# A nanobody against a DUF2524 domain-containing protein

The target, a DUF2524 domain-containing protein from Bacillaceae: MATRQSVEDFLAKSSEVYDSASEQYETYLKQEHFNDPEYIEAQVKLEDLVNELNKLTLSANDQQKELLYRTRLQLQSLQNQMILKKSYQK

The starting nanobody: QVQLVESGGGLVQPGGSLRLSCAASGRGIRFHAMNWVRQPPGKGLEWVSGIDPDGSSTVYADSVEGRFTIIRDNDKKMVYLQMTSLKTEDTAVYYCAKDLLPGPEVLRRFSSEGQGTQVTVSS

Computed backbone of the complex, before any changes:
Amino acid sequence: MATRQSVEDFLAKSSEVYDSASEQYETYLKQEHFNDPEYIEAQVKLEDLVNELNKLTLSANDQQKELLYRTRLQLQSLQNQMILKKSYQK
Amino acid sequence: QVQLVESGGGLVQPGGSLRLSCAASGRGIRFHAMNWVRQPPGKGLEWVSGIDPDGSSTVYADSVEGRFTIIRDNDKKMVYLQMTSLKTEDTAVYYCAKDLLPGPEVLRRFSSEGQGTQVTVSS
């Protein structure tokens, strides 16, 4: 069940993971290389956040759903960029 | 980390205009929403405006909509706040802030790490 505190905790965690993942993506772009374990770990953390977000959304009220939806769009946008760039570099 | 330095404030008469700048150093701001927040004298922080990472969407507090415009230039690592039709109520220290989303939720995570830039609207 989503509570006000559980959604607030999730949003704080999302901000931290997003900061770290965007840093890894930017670093990856500058280094121009493959198979960075830290880059892969960042992708896993983003996926875990999206899975957690989907669970929270099931029991969220309308206001919480709107905020979670906007958050999901940002997480998935970064996920997509990280996926497409890696595919090109195989 | 990103360091954000605000500038462009000053003393201006009601009805006047100013453009505030926010320069990012260190890591870029390309992947983050950017926000302006302000602190009026003796009052708490209030959110002013936000802009999506690619600049595709902007949002404003009701009190400034139609008068202020937020702009970003990711290549230069700059965010601007173009202020027009300034009122005495706009007097505040203005800060820029990085967040996942544009909007007042930035206040939950904001700390005034920079000095901000003072805007004073007075006759």

The site is helical. One target stretch presents Leu11, Ser15, Tyr18, Ser22 and Tyr25 among the acidic Asp19, Glu23 and Glu26. Another contributes Leu67, Arg70, Thr71, Gln74 and Leu78.

All structures and binding outcomes here are computed, and none has been tested experimentally. Numbering is sequential, not an antibody scheme. Each step makes substitutions in the incumbent, the best binder so far, and is compared with it. Residues are the binder's unless assigned to the target.

## Around target Tyr18 and Glu26

Step 1. Good or bad for binding: Phe31 to Asn, Lys98 to Arg, Arg108 to His and Arg109 to Ile?

Prediction: Very bad. Phe31 lies against target Ser22, Tyr25 and Glu26, while the other three positions only graze the target. The variant cannot be placed reliably, but losing the ring to a small polar amide is a plausible cause.

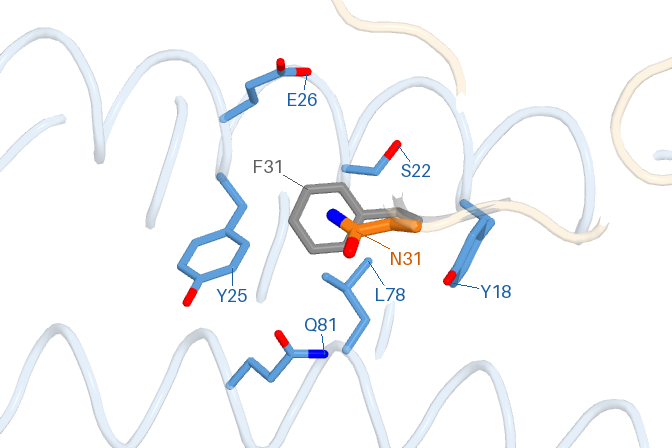
Phe31 to Asn, overlaid on the incumbent's pose near target Tyr18 and Tyr25, with the old side chain gray, the new orange and the target blue. In every panel, a dashed line is a polar contact in that particular model; the description keeps to bonds found in a majority of the models.

Step 2. Do Phe31 to Ser and Pro53 to His weaken or strengthen the association?

Prediction: They weaken it. Serine offers little of Phe31's packing surface, and histidine replaces a compact proline resting on target Gln74. With no dependable model of the complex, either could be responsible.

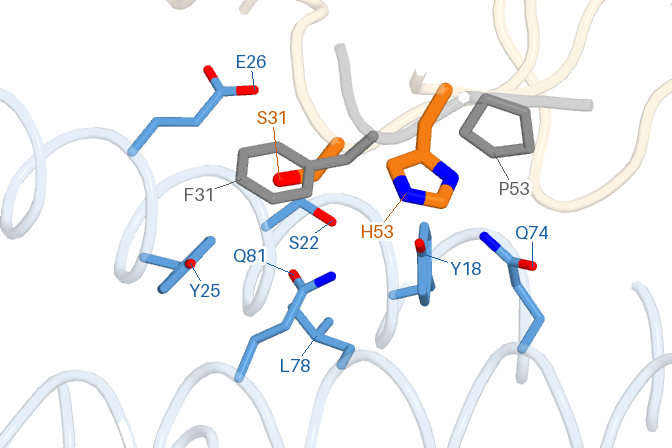
Phe31 to Ser and Pro53 to His, with target Tyr25 and Gln74.

Step 3. Would you expect Gly28 to Arg and Arg108 to Ser to loosen the binder's hold?

Prediction: No, they tighten it, and this becomes the incumbent. Gly28 hardly reaches target Glu26, whereas Arg28 packs against it and adds a salt bridge and a backbone hydrogen bond, despite the like charge of target Lys30 nearby. Ser108 gives up a faint contact with target Glu8, and Arg109 settles onto target Leu11 and Ala12. Either region may supply the gain.

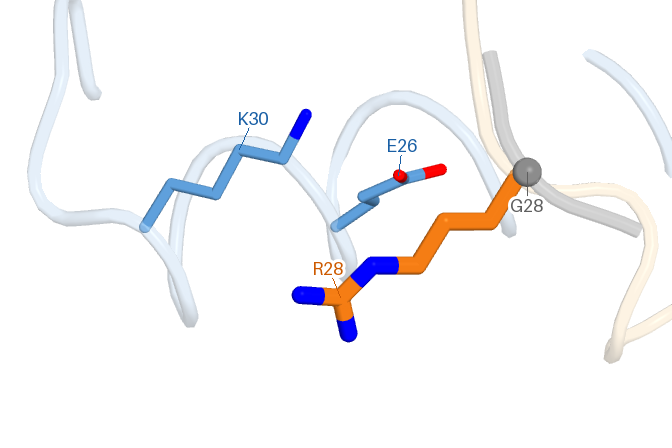
Gly28 to Arg, with target Glu26 and Lys30.

Step 4. Tighter, looser or the same: Arg28 to Thr, Phe31 to Leu, Leu101 to Phe and Glu105 to Leu?

Prediction: Looser. Thr28 forfeits the salt bridge, and Leu31 loses Phe31's contacts with target Tyr25 and Leu78. Phe101 trades target Arg70 for Leu11, while position 105 stays on target Leu67. The new packing apparently cannot repay these losses.

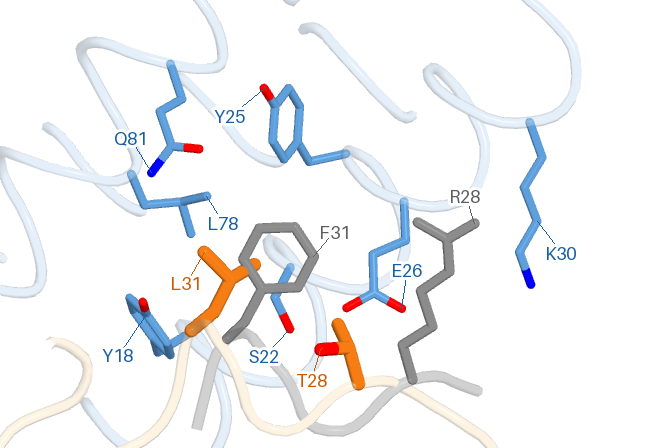
Phe31 to Leu and Arg28 to Thr, with target Tyr25, Glu26 and Leu78.

Step 5. Are Arg27 to Trp and Phe31 to Tyr likely to harm binding?

Prediction: No, they are about neutral, and the incumbent stays. Trp27 loses a salt bridge to target Glu23. Tyr31 keeps a ring against target Ser22 and Tyr25 and adds a hydrogen bond to target Glu26, so gain and loss may cancel.

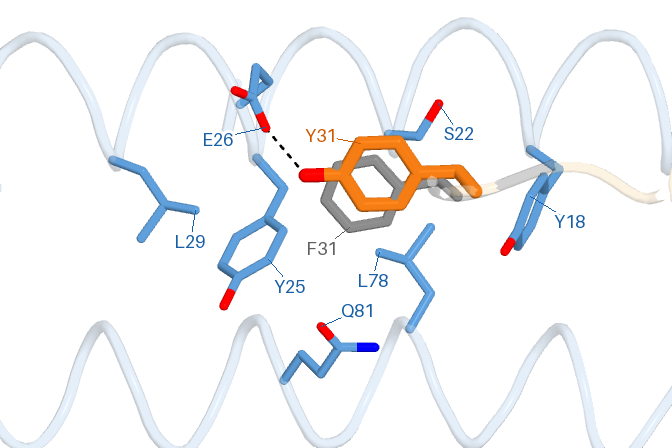
Phe31 to Tyr, with target Ser22, Tyr25 and Glu26.

## From target Arg70 across to Asp19

Step 6. Are Arg27 to Asn and Leu101 to Gln good or bad for binding?

Prediction: Very bad. No convincing bound arrangement emerges. Asparagine lacks the charge that pairs Arg27 with target Glu23, and glutamine puts a polar group where Leu101 meets target Arg70 and Thr71. Both could be costly.

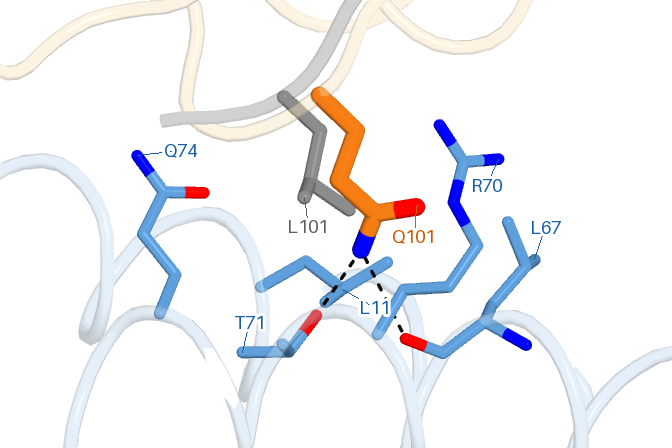
Leu101 to Gln, with target Leu67, Arg70 and Thr71.

Step 7. Do Phe31 to Tyr, Pro53 to Ala, Leu100 to Val and Pro102 to Ala strengthen or weaken the association?

Prediction: They weaken it. The shorter Val100 still touches target Tyr18 and Gln74, but shifts from target Ser14 to Ser15 and loses its backbone hydrogen bond to target Gln74. Ala53 makes no lasting contact, and Tyr31 trades target Leu78 for Glu26. A backbone hydrogen bond from Ala102 to target Arg70 seems insufficient compensation.

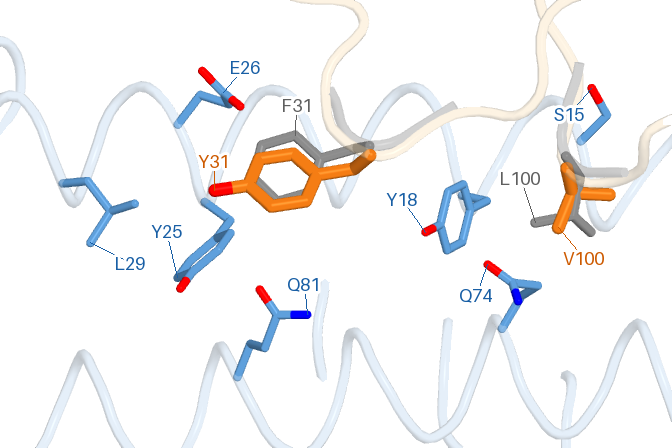
Phe31 to Tyr and Leu100 to Val, with target Tyr18, Tyr25 and Gln74.

Step 8. Would you expect His32 to Phe and Leu101 to Ile to loosen the hold?

Prediction: No, they tighten it, and both carry forward. Phe32 packs against target Tyr18 and Asp19 without histidine's hydrogen bond to the latter. Ile101 keeps target Arg70 and exchanges target Thr71 for Leu67, while Arg27 gains a salt bridge to target Glu26. Better nonpolar matching is a reasonable inference, though neither substitution is tested alone.

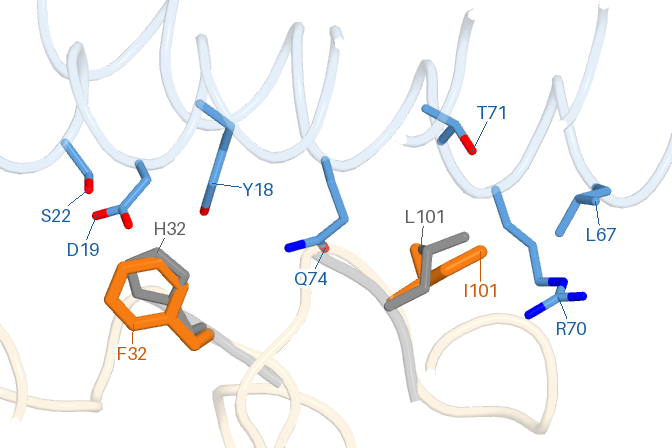
His32 to Phe and Leu101 to Ile, with target Tyr18, Asp19, Leu67 and Arg70.

Step 9. Give a verdict on Ile101 to Phe and Arg109 to Tyr: tighter, looser or the same?

Prediction: Much looser. Rings replace the side chains touching target Leu67, Arg70 and Ala12, and the binder's placement becomes uncertain. Phe101 also features in step 4's loss, so it may fit poorly here.

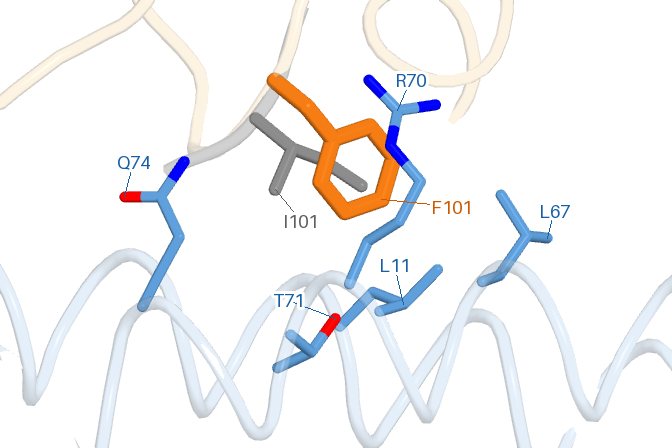
Ile101 to Phe, with target Leu11, Leu67 and Arg70.

Step 10. Are Phe32 to Tyr and Ile101 to Leu likely to be harmful?

Prediction: Yes, likely harmful. Tyr32 adds hydrogen bonds to target Asp19 and Ser22, but Leu101 leaves target Leu67, Arg27 stops packing against target Ser22, and Asp99 loses its hydrogen bond to target Ser15. New hydrogen bonds need not help, since polar groups must shed water to form them.

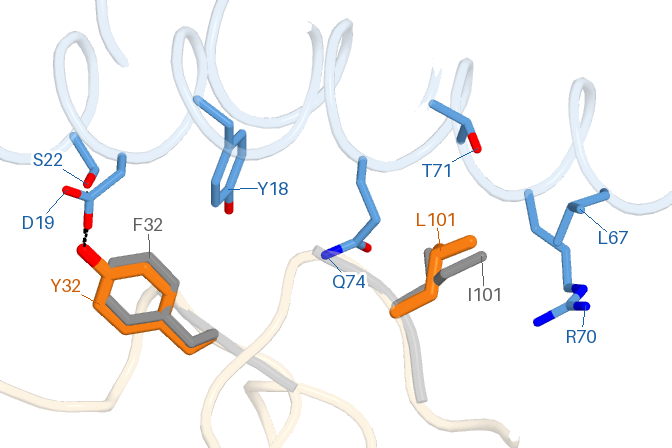
Phe32 to Tyr and Ile101 to Leu, with target Asp19, Ser22 and Leu67.

## Between target Tyr18 and Gln74

Step 11. Good or bad for binding: Arg28 to Asn, Pro53 to His, Leu100 to Tyr and Arg109 to Tyr?

Prediction: Very bad. Pro53 and Leu100 both lean on target Gln74, so larger rings might crowd it, and Asn28 removes a positive charge beside target Glu26. The modeled complex is too uncertain to separate these explanations.

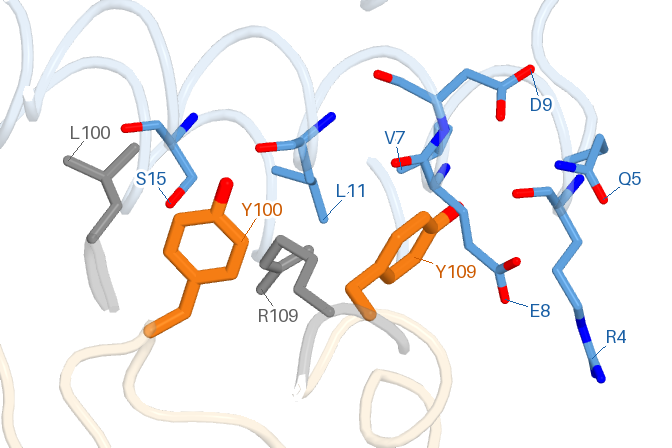
Leu100 to Tyr and Arg109 to Tyr, overlaid on the incumbent's pose, with target Glu8, Leu11 and Ser15.

Step 12. Do Leu100 to Gly and Ile101 to Leu weaken or strengthen the association?

Prediction: They weaken it greatly, leaving no reliable placement. Leu100 spans target Ser14, Tyr18 and Gln74, and glycine would empty that space and make the loop more flexible. Leu101 is tolerated in earlier designs, which points suspicion toward Gly100.

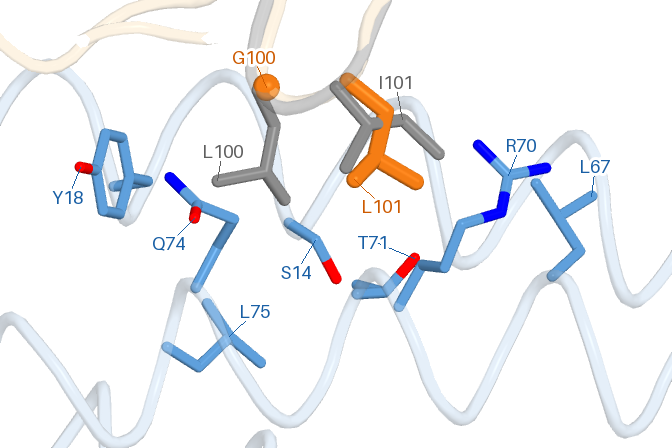
Leu100 to Gly and Ile101 to Leu, overlaid on the incumbent's pose, with target Tyr18, Arg70 and Gln74.

Step 13. Would Phe32 to Tyr, Pro53 to Arg, Pro102 to Ile and Glu105 to Asp loosen the hold?

Prediction: Yes, severely. Hydrogen bonds appear from Tyr32 to target Asp19, from Arg53 to target Tyr18 and Ser77, and from the Ile102 backbone to target Arg70. Asp105 stays on target Leu67. Arg27, however, loses contacts with target Ser22 and Glu23. These changes do not fully explain so large a decline.

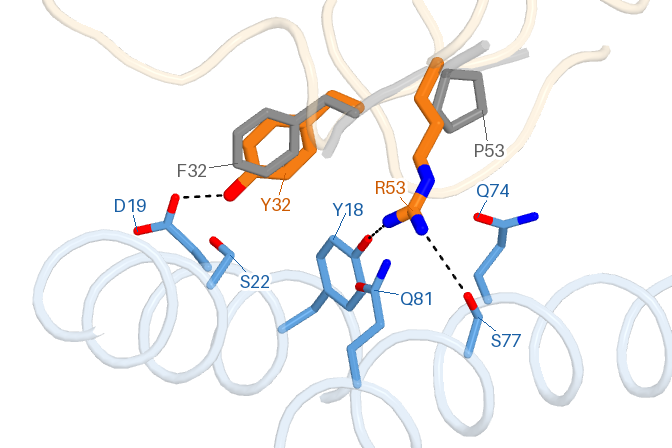
Phe32 to Tyr and Pro53 to Arg, with target Tyr18, Asp19 and Ser77.

## Along the target from Glu26 to Leu11

Step 14. Tighter, looser or the same: Arg27 to Asn, Phe31 to Val, Lys98 to Thr and Asp99 to Asn?

Prediction: Much looser. In the incumbent, Arg27 forms salt bridges with target Asp19 and Glu26, Lys98 also pairs with target Asp19, and Asp99 hydrogen-bonds to target Ser15. Removing these charges along with the Phe31 ring probably strips several anchors, though the variant yields no trustworthy complex.

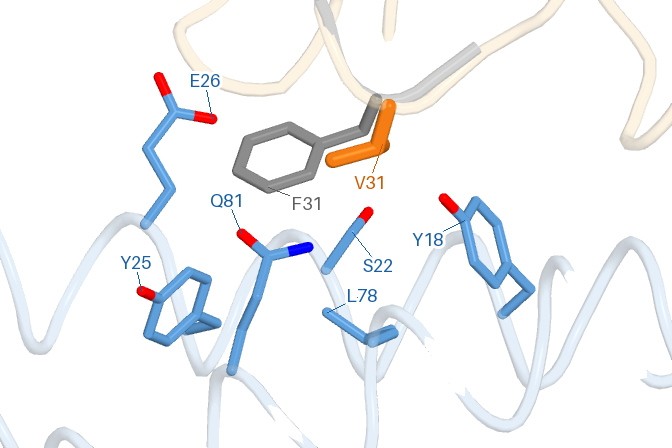
Phe31 to Val, overlaid on the incumbent's pose, with target Tyr25 and Leu78.

Step 15. Are Arg28 to Gly and Phe32 to His likely to harm binding?

Prediction: Yes, likely harmful. His32 regains its hydrogen bond to target Asp19, but Gly28 only brushes target Glu26. Arg27 pairs with target Glu23 and loses packing against target Ser22 and Glu26. This double reversion supports keeping Arg28 and Phe32 without apportioning credit.

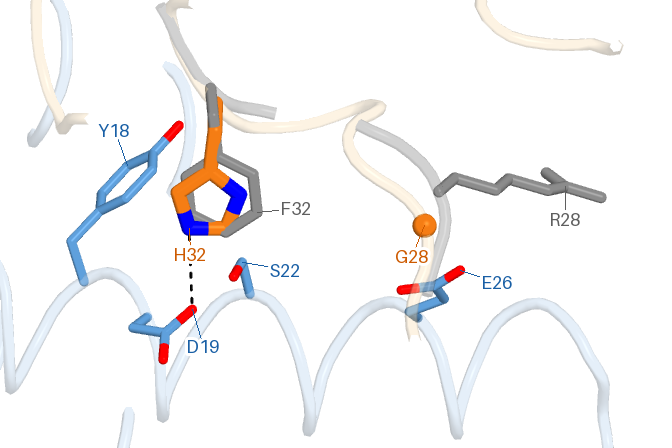
Arg28 to Gly and Phe32 to His, with target Tyr18, Asp19 and Glu26.

Step 16. Good or bad for binding: Ser57 to Leu, Pro102 to Phe, Arg109 to Tyr and Phe110 to Leu?

Prediction: Good, and all four are kept. Where Arg109 packs only against target Ala12, Tyr109 covers target Leu11, Ala12 and Ser15, an uncharged patch suited to a ring. Phe102 turns a marginal contact with target Arg70 into a backbone hydrogen bond, and Arg28 regains its salt bridge. Positions 57 and 110 make no consistent contact before or after. Tyr109's presence here suggests that its companions drive the losses in steps 9 and 11.

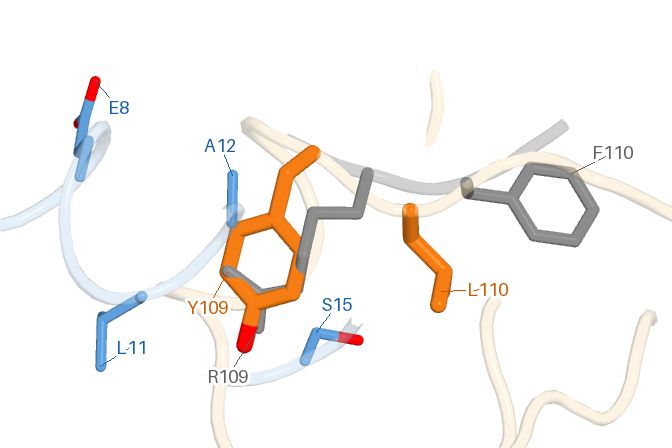
Arg109 to Tyr and Phe110 to Leu, with target Leu11, Ala12 and Ser15.

## The whole interface

The best design combines steps 3, 8 and 16: QVQLVESGGGLVQPGGSLRLSCAASGRRIRFFAMNWVRQPPGKGLEWVSGIDPDGSLTVYADSVEGRFTIIRDNDKKMVYLQMTSLKTEDTAVYYCAKDLIFGPEVLSYLSSEGQGTQVTVSS

It is predicted to bind far better than the starting nanobody, with moderate confidence in the modeled interface.

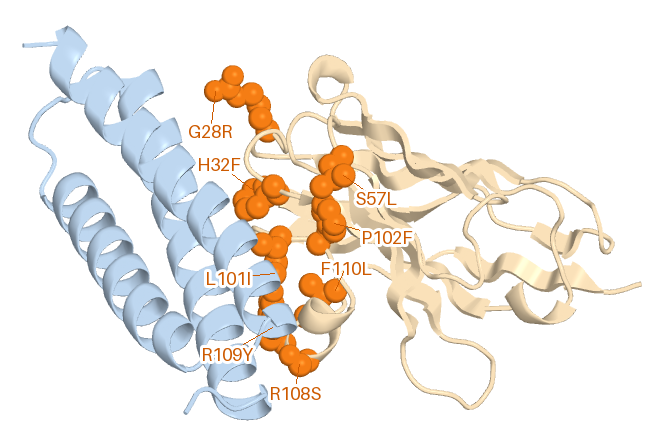
The final complex, target pale blue and binder pale orange, with side chains that differ from the start as orange spheres.

Because substitutions come in groups, preferences at single positions are inferences. The predictions favor a nonpolar center: an aromatic ring at 31 against target Tyr25, phenylalanine at 32 against target Tyr18, leucine at 100 between target Tyr18 and Gln74, and isoleucine at 101 beside target Arg70. Around it, they favor positive Arg27, Arg28 and Lys98 facing the target's acidic residues, a compact Pro53, and Tyr109 over target Leu11 and Ala12. They disfavor designs that remove the ring at 31, shrink or enlarge Leu100, put glutamine or phenylalanine at 101, add bulk at 53, or give Phe32 a hydroxyl.